An arginine in a loop, flanked by alanines and followed by further arginines, marked the site on the target, a bacterial GIY-YIG domain-containing protein. The binder was an antibody Fv, with its heavy chain (HC) and light chain (LC) each numbered sequentially. All structures and binding outcomes here were model predictions, and experiments might show otherwise.

Target sequence: MWYVYVLISEMDGRRYIGCSGDLQRRMREHEDGMVASTRARRPLKLIHTEQFGSRIDAMKREKFFKTGKGREFLKLSGF

Starting binder: VH: EVQLQQSGAELVRPGALVKLSCKASGFIISKNVTHWVKQRPEQGLEWIGWILAYRGETIYDPRFRGKASITADTSSNTAYLQLSSLTSEDAAVYYCATEVDENGYFGLYWGQGTTLTVSA VL: DIQMTQSPSSLFASLGGKVTITCKASQDLHDELAWFQHKPGKGPRLLIHYDSDRAPGIPSRFSGSGSGRDYSFSISNLEPEDIATYYCLQLYGKWTFGGGTKLEIK

Modelled complex:
């Protein structure tokens, strides 16, 4: 079970996009400052998740969300 | 321009205490994560810990708990590494390094290093 | 703790040539890996963060690739200023350094 997730930083208002096979543990890692890309950007809010049966499909979706079209999709969806 | 300027070389006696400094310019040190790193010629690089003063967070590698104390002073924009009960194993070059978010891009800036020598 | 295996430990290369250095992690780093350059008597310098590509001011002849546990770093069109030791650094959780690669040119 794999997840693509979108966080919003309350410090800077910008998104962070990642994927994980253990969403609850990964959210705790972000909260605890274990992730270099987000540790100074806390607090973070989980605003979107999508679930996938494979890591490869989750990684493809993560890459899409990091593109300009993916950002447009998230914006239009309210995320 | 982002820079980290470390204090000068130290020669100290066993059992003493030393406080090394890392002054930031071009960013606010208390709002960024600053790491301390130890380098010995044959041991490679060892992570000591980090501080994020804005959130009151300090994290240490277990190998350095009781040996190292990391602090920061917002008014002087300086991070510090204090080492206690010095032995020959503490003789090393010590680096500070700061993770800086540059409009969503990851920045990592290093100081020039401080050489610590412990006299026998 | 995350183990980082950096290979090779040393390299000899010619000016204008290309070298490749690898790092393997004991677990998925989620792109939390950086490459930096260290010259004696100077502070280390960030070259590449996988998520952000090259650091500002770093020439395009420095490049990185890889994901998950396997990362590589290359320098093309080698110049005399590239004589240095190069390290990978995993940033996920604690920092863990690779063992370093000493580059000699000529």
């Amino acid at each position: 079970m794999w997840y693509v997730y979108v966080l919003i930083s309350e410090m800077d208002g910008r998104r962070y996009i990642g994927c994980s096979g253990d969403l609850q543990r990964r959210m705790r890692e972000h909260e605890d400052g274990m992730v270099a890309s987000t540790r100074a950007r806390r607090p973070l809010k989980l605003i979107h998740t999508e679930q996938f049966g494979s890591r490869i499909d989750a990684m493809k979706r993560e890459k899409f969300f990091k593109t300009g079209k993916g950002r447009e999709f998230l914006k239009l969806s309210g995320f | 321009e982002v820079q980290l300027q470390q204090s000068g070389a130290e020669l100290v006696r066993p059992g003493a205490l030393v406080k090394l400094s890392c002054k930031a310019s071009g960013f606010i040190i208390s709002k960024n994560v600053t790491h301390w790193v130890k380098q010995r010629p044959e041991q490679g690089l060892e992570w000591i810990g980090w501080i994020l003063a804005y959130r009151g967070e300090t994290i240490y590698d277990p190998r350095f708990r009781g040996k190292a104390s990391i602090t920061a002073d917002t008014s002087s924009n300086t991070a510090y590494l204090q080492l206690s009960s010095l032995t020959s194993e503490d003789a090393a070059v010590y680096y500070c390094a700061t993770e800086v978010d540059e409009n969503g891009y990851f920045g990592l800036y290093w100081g020039q290093g401080t050489t610590l020598t412990v006299s026998a | 703790d995350i183990q980082m295996t950096q290979s090779p430990s040393s390299l000899f290369a010619s000016l204008g040539g290309k070298v490749t250095i690898t790092c393997k992690a004991s677990q998925d780093l989620h792109d939390e890996l950086a490459w930096f350059q260290h010259k004696p008597g100077k502070g280390p310098r960030l070259l590449i963060h996988y998520d952000s590509d090259r650091a500002p001011g770093i020439p395009s002849r420095f490049s990185g690739s890889g994901s998950g546990r396997d990362y590589s770093f290359s320098i093309s069109n080698l110049e005399p200023e590239d004589i240095a030791t190069y390290y990978c650094l995993q940033l996920y959780g604690k920092w863990t350094f690779g063992g370093g690669t000493k580059l000699e040119i000529k």

In the starting model, target R39 formed a salt bridge with HC E99, lay against HC V33 and hydrogen-bonded to the backbone of LC L91 and G93. Each round edited the parent, the best design up to that point.

Round 1 tried HC F106→S, and by the model's reckoning the variant was a far weaker binder than the parent. The CDR-H3 phenylalanine had rested on target A36, whereas serine yielded no reliable complex. A small polar group probably could not replace the ring's nonpolar cover.

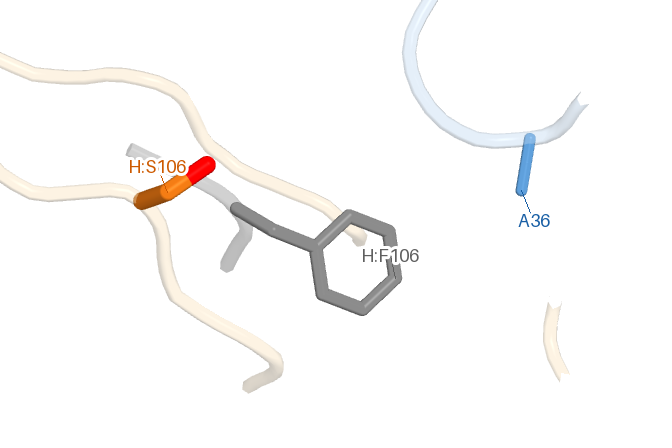
HC F106→S beside target A36, with the old side chain gray, the new one orange and target residues blue. Throughout, dashed lines are the polar contacts of just the one model drawn; the text follows the consensus of the predictions, so the two can differ.

Model output for LC L91→R in round 2 was severely impaired binding. This CDR-L3 leucine had touched target A36 while its backbone bonded to R39. With arginine, the model found no dependable pose, perhaps because a long cation fitted poorly so near R39.

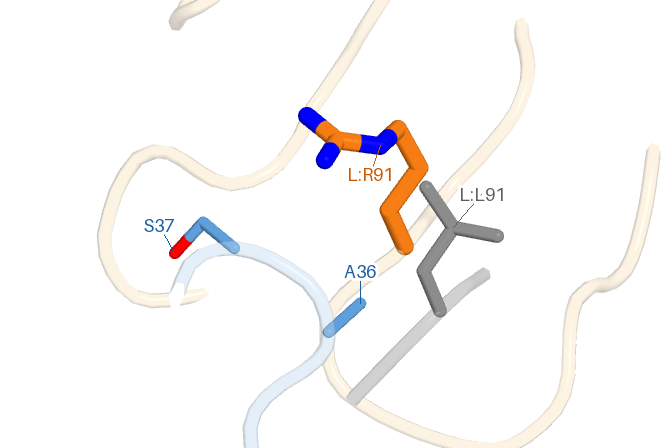
LC L91→R with target A36 and S37.

In round 3, the LC H30→E form was predicted to grip the target more tightly. Histidine in CDR-L1 had only grazed target R26. Glutamate formed salt bridges with the helical R25 and R26 and hydrogen-bonded to S20. These gains apparently outweighed the nearby negative charge of target E29 and a lost contact between LC L91 and target A36. The variant became the parent.

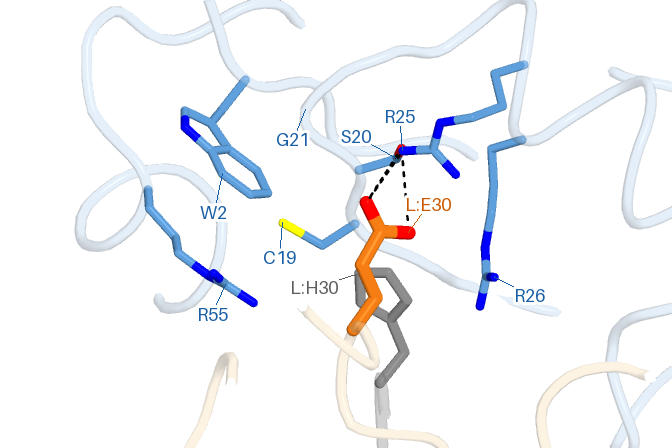
LC H30→E with target residues including S20, R25 and R26.

Round 4 combined HC V33→A, HC Y54→V and LC L91→F, and came out far worse than the parent in the prediction. The original residues had contacted target R39, M11 and R39, respectively. The variant could not be placed with confidence, and no single edit could be blamed.

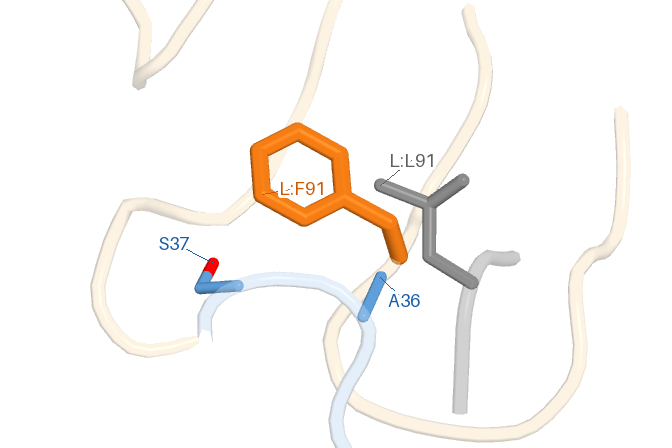
LC L91→F with target A36 and S37.

With HC D101→T in place in round 5, the binder was expected to bind better. The CDR-H3 aspartate gave up a salt bridge with target R14, but threonine settled against S37 and R41, and LC L91 regained target A36. Close fit seemed to be worth more here than the charge pair. The edit was carried forward.

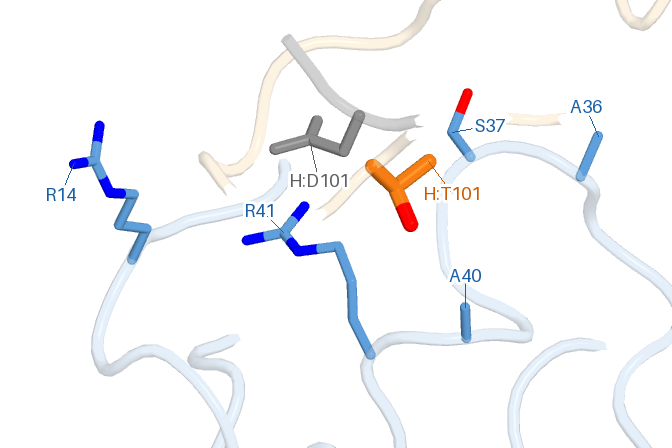
HC D101→T with target residues including R14, S37 and R41.

Round 6 made LC L91→S, which the model reckoned a much weaker binder. Serine kept the backbone bond to target R39 but lost A36, and a contact with target R26 passed from LC E30 to LC E32. Round 3 had survived losing the A36 contact, so leucine may also have supported the shape of the binder's loops.

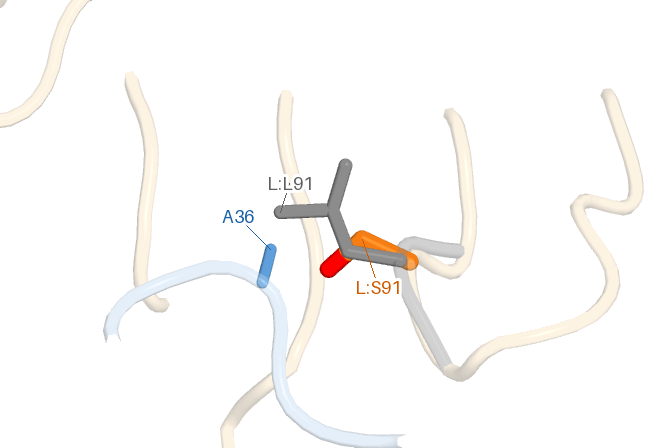
LC L91→S beside target A36.

For HC V33→Y in round 7, the model returned greatly impaired binding. The CDR-H1 valine had lain against target R39, and tyrosine left no credible pose. Its large ring probably crowded the space around that arginine.

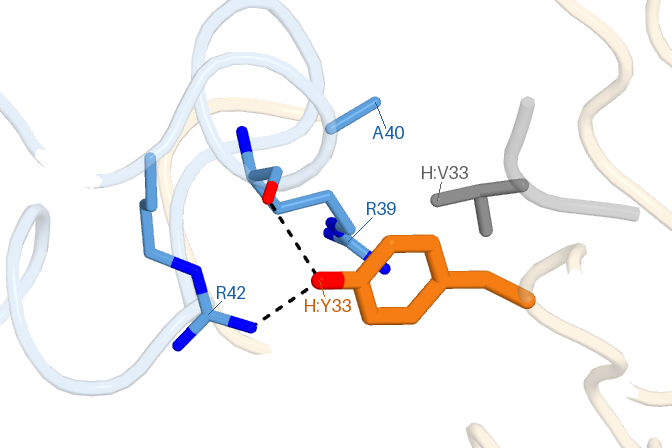
HC V33→Y with target R39, A40 and R42.

The round 8 form, carrying HC N32→G, LC E32→R and LC Y50→G, was predicted to hold the target far less tightly. HC N32 and LC Y50 had only brushed target A40 and Y16, while LC E32 had paired with R26 and touched V35. No reliable complex emerged. Reversing the charge beside R26 was a plausible cause, though the edits were not separated.

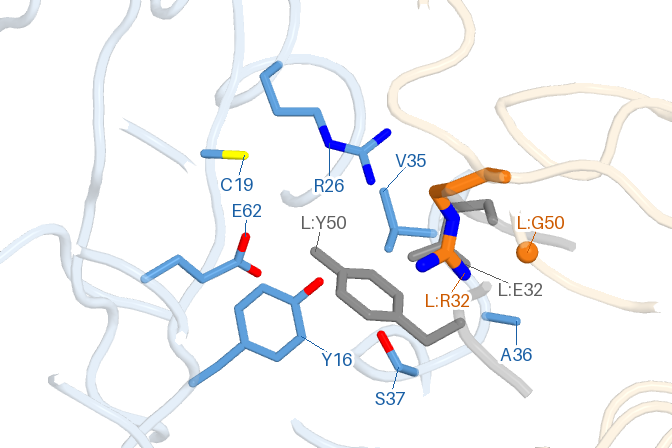
LC E32→R and Y50→G with target residues including Y16, R26 and V35.

Round 9 set HC E57→K against the parent, and the computed result was far worse. The CDR-H2 glutamate had formed a salt bridge with target R42. Lysine, which gave no trustworthy pose, would have added positive charge where HC R55 already lay close to that arginine.

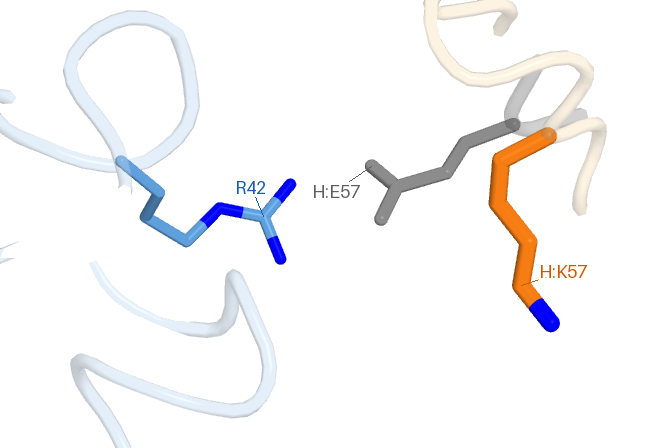
HC E57→K near target R42, with the variant laid onto the parent's pose.

With HC E57→M in round 10, the binder was expected to bind much worse, and its placement was again uncertain. Methionine was neutral, so repulsion alone could not explain both results. The salt bridge to target R42 itself appeared to matter.

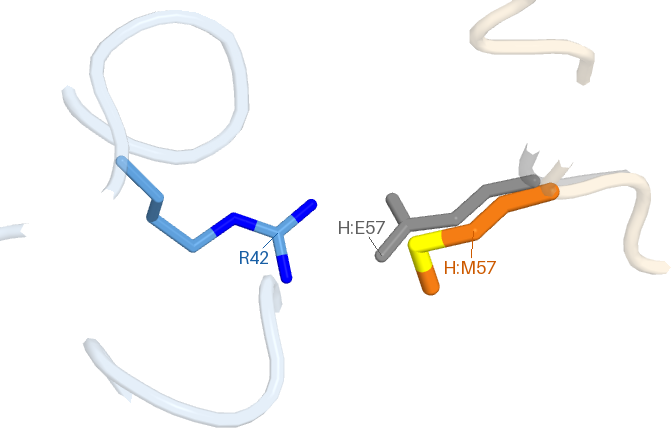
HC E57→M near target R42, with the variant laid onto the parent's pose.

Round 11 joined HC V33→Q, HC H35→W and LC E30→Y, giving a weaker binder by the model's reckoning. The pose shifted. Glutamine hydrogen-bonded to target R39 and the A36 backbone, while tryptophan, like histidine before it, made only glancing contact. Tyrosine lay against target W2, C19, S20 and M59 but surrendered the salt bridges to R25 and R26. HC E99 also lost its bridge to target R39, and HC F106 left A36. The new contacts apparently did not repay these losses.

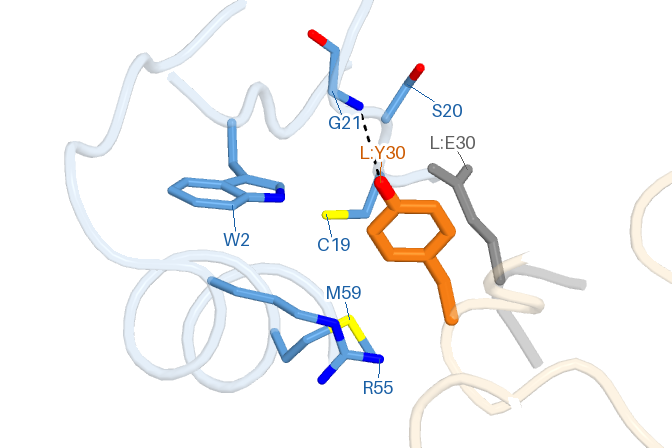
LC E30→Y with target residues including W2, C19, S20 and M59, the parent laid onto the new pose.

The model's output for LC E30→D in round 12 was impaired binding. Aspartate still paired with target R26 but missed R25, S20 and the G21 backbone, and LC D28 lost a salt bridge with target R55. Since the charge was unchanged, glutamate's extra methylene probably supplied necessary reach.

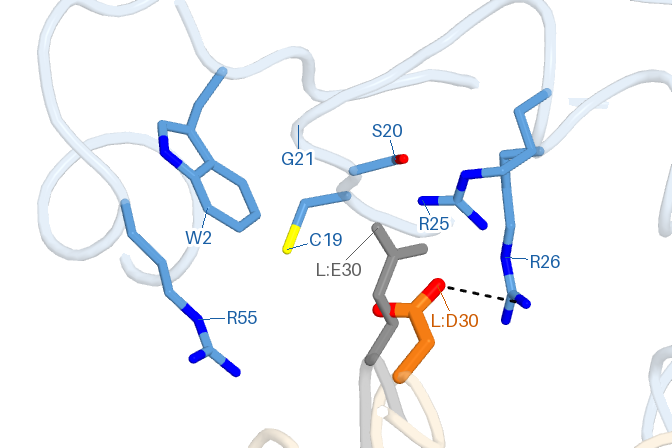
LC E30→D with target residues including S20, G21, R25 and R26.

In round 13, the HC W50→E form had a far looser predicted grip. The CDR-H2 tryptophan had lain against target R39, and glutamate produced no convincing pose despite its complementary charge. A broad aromatic face seemed to suit this side of the arginine better.

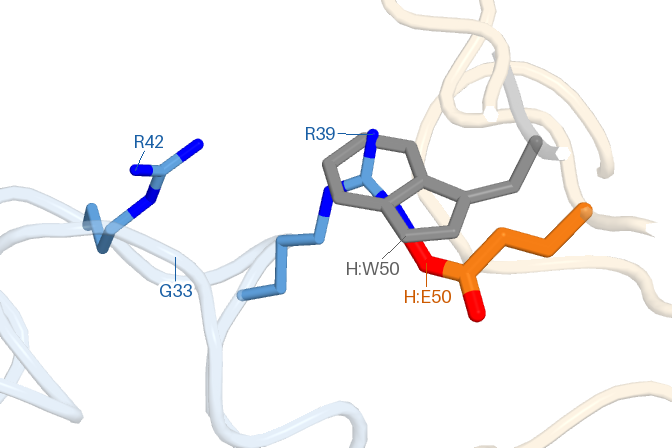
HC W50→E with target G33, R39 and R42.

Round 14 compared HC N32→I with the parent, and the prediction was worse. Asparagine had scarcely reached target A40, and isoleucine made no lasting contact. So small a change in contacts did not explain the result.

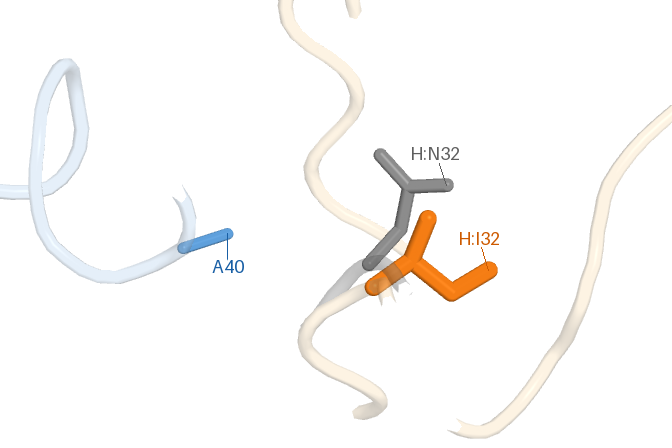
HC N32→I near target A40.

With HC V33→A, HC Y54→R and LC Y92→F in place in round 15, the binder was expected to bind better. Alanine largely withdrew from target R39. Arginine kept tyrosine's contact with target M11 and added hydrogen bonds to the backbone of A40 and R42, while phenylalanine preserved the packing on E29 and M34. LC E32 also gained contacts with target A36 and S37. The backbone bonds offered a plausible explanation, but no edit was isolated, and all three entered the parent. Alanine's presence here made it a less likely culprit in round 4.

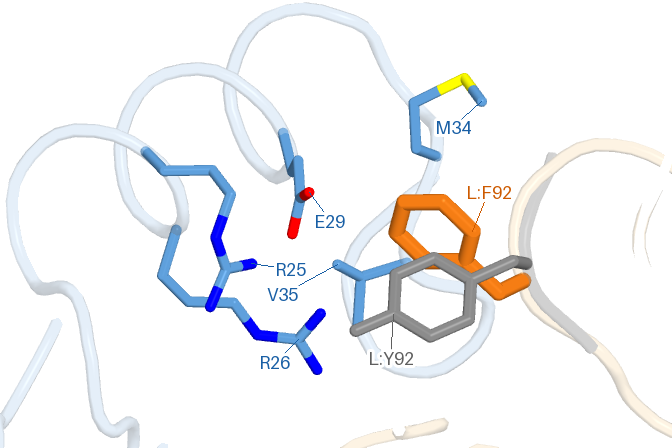
LC Y92→F with target residues including E29 and M34.

Round 16 tried LC E32→L, a weaker binder in the model's estimation. Leucine still touched target V35 but could not make glutamate's hydrogen bonds to S37 and the A36 backbone. LC D51 also lost a bond to target Y16. The position appeared to need a polar tip as well as packing.

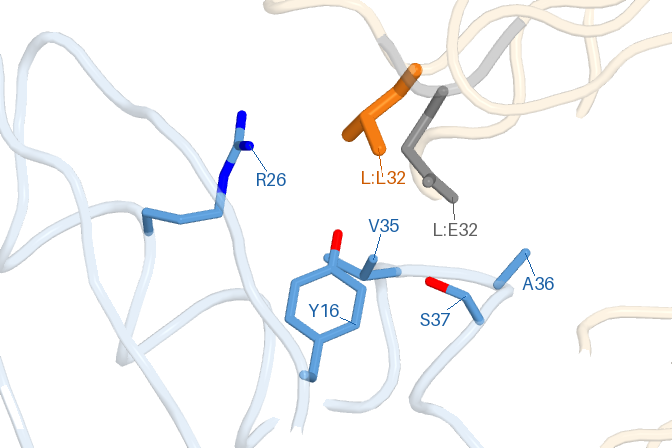
LC E32→L with target residues including V35, A36 and S37.

For HC L108→I in round 17, the model reported essentially unaltered binding. Neither side chain made steady contact with the target from this CDR-H3 position. At target S37, a new contact from HC F106 accompanied the loss of the LC E32 hydrogen bond. The parent was retained.

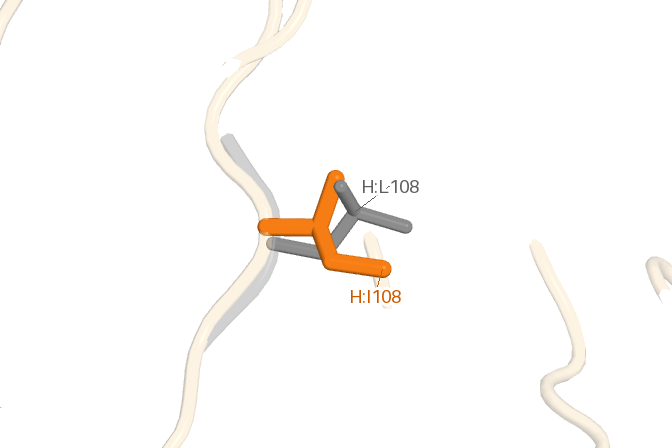
HC L108→I, with no target residue close enough to draw.

The best design overall came from round 15 and carried HC V33→A, Y54→R and D101→T with LC H30→E and Y92→F. It was predicted to bind far better than the start, with a confidently modelled interface.

Final binder: VH: EVQLQQSGAELVRPGALVKLSCKASGFIISKNATHWVKQRPEQGLEWIGWILARRGETIYDPRFRGKASITADTSSNTAYLQLSSLTSEDAAVYYCATEVTENGYFGLYWGQGTTLTVSA VL: DIQMTQSPSSLFASLGGKVTITCKASQDLEDELAWFQHKPGKGPRLLIHYDSDRAPGIPSRFSGSGSGRDYSFSISNLEPEDIATYYCLQLFGKWTFGGGTKLEIK

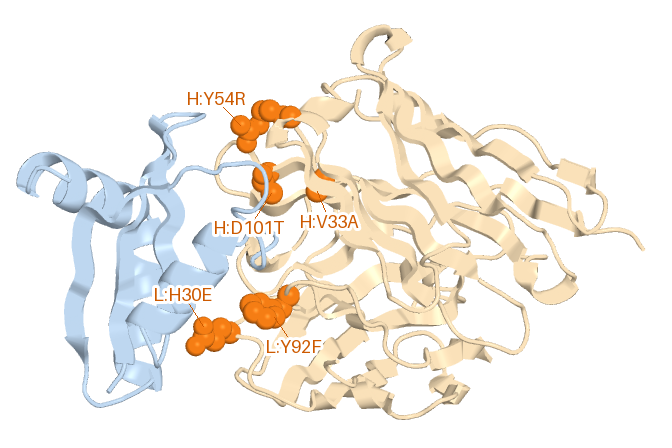
The final complex, with the target pale blue, the binder pale orange and side chains that differ from the start as orange spheres.

The predictions favored a binder that enclosed the target loop from M34 to R42. Target R39 was served by aromatic HC W50, acidic HC E99 and the backbone of LC L91 and G93. Nonpolar HC F106 covered target A36, leucine was the best residue tried at LC 91, and compact HC T101 fitted against target S37 and R41. Glutamates were preferred at HC 57 for target R42, at LC 30 for R25 and R26, and at LC 32 for hydrogen bonds to A36 and S37. HC A33, HC R54 and LC F92 were supported only as a set.

The predictions argued against neutralizing or reversing those acids, shortening LC E30, replacing HC W50 or F106 with smaller polar residues, and putting a bulky ring at HC 33 or isoleucine at HC 32. Although the site was rich in arginine, negative charge was favored only where its position and reach suited the target.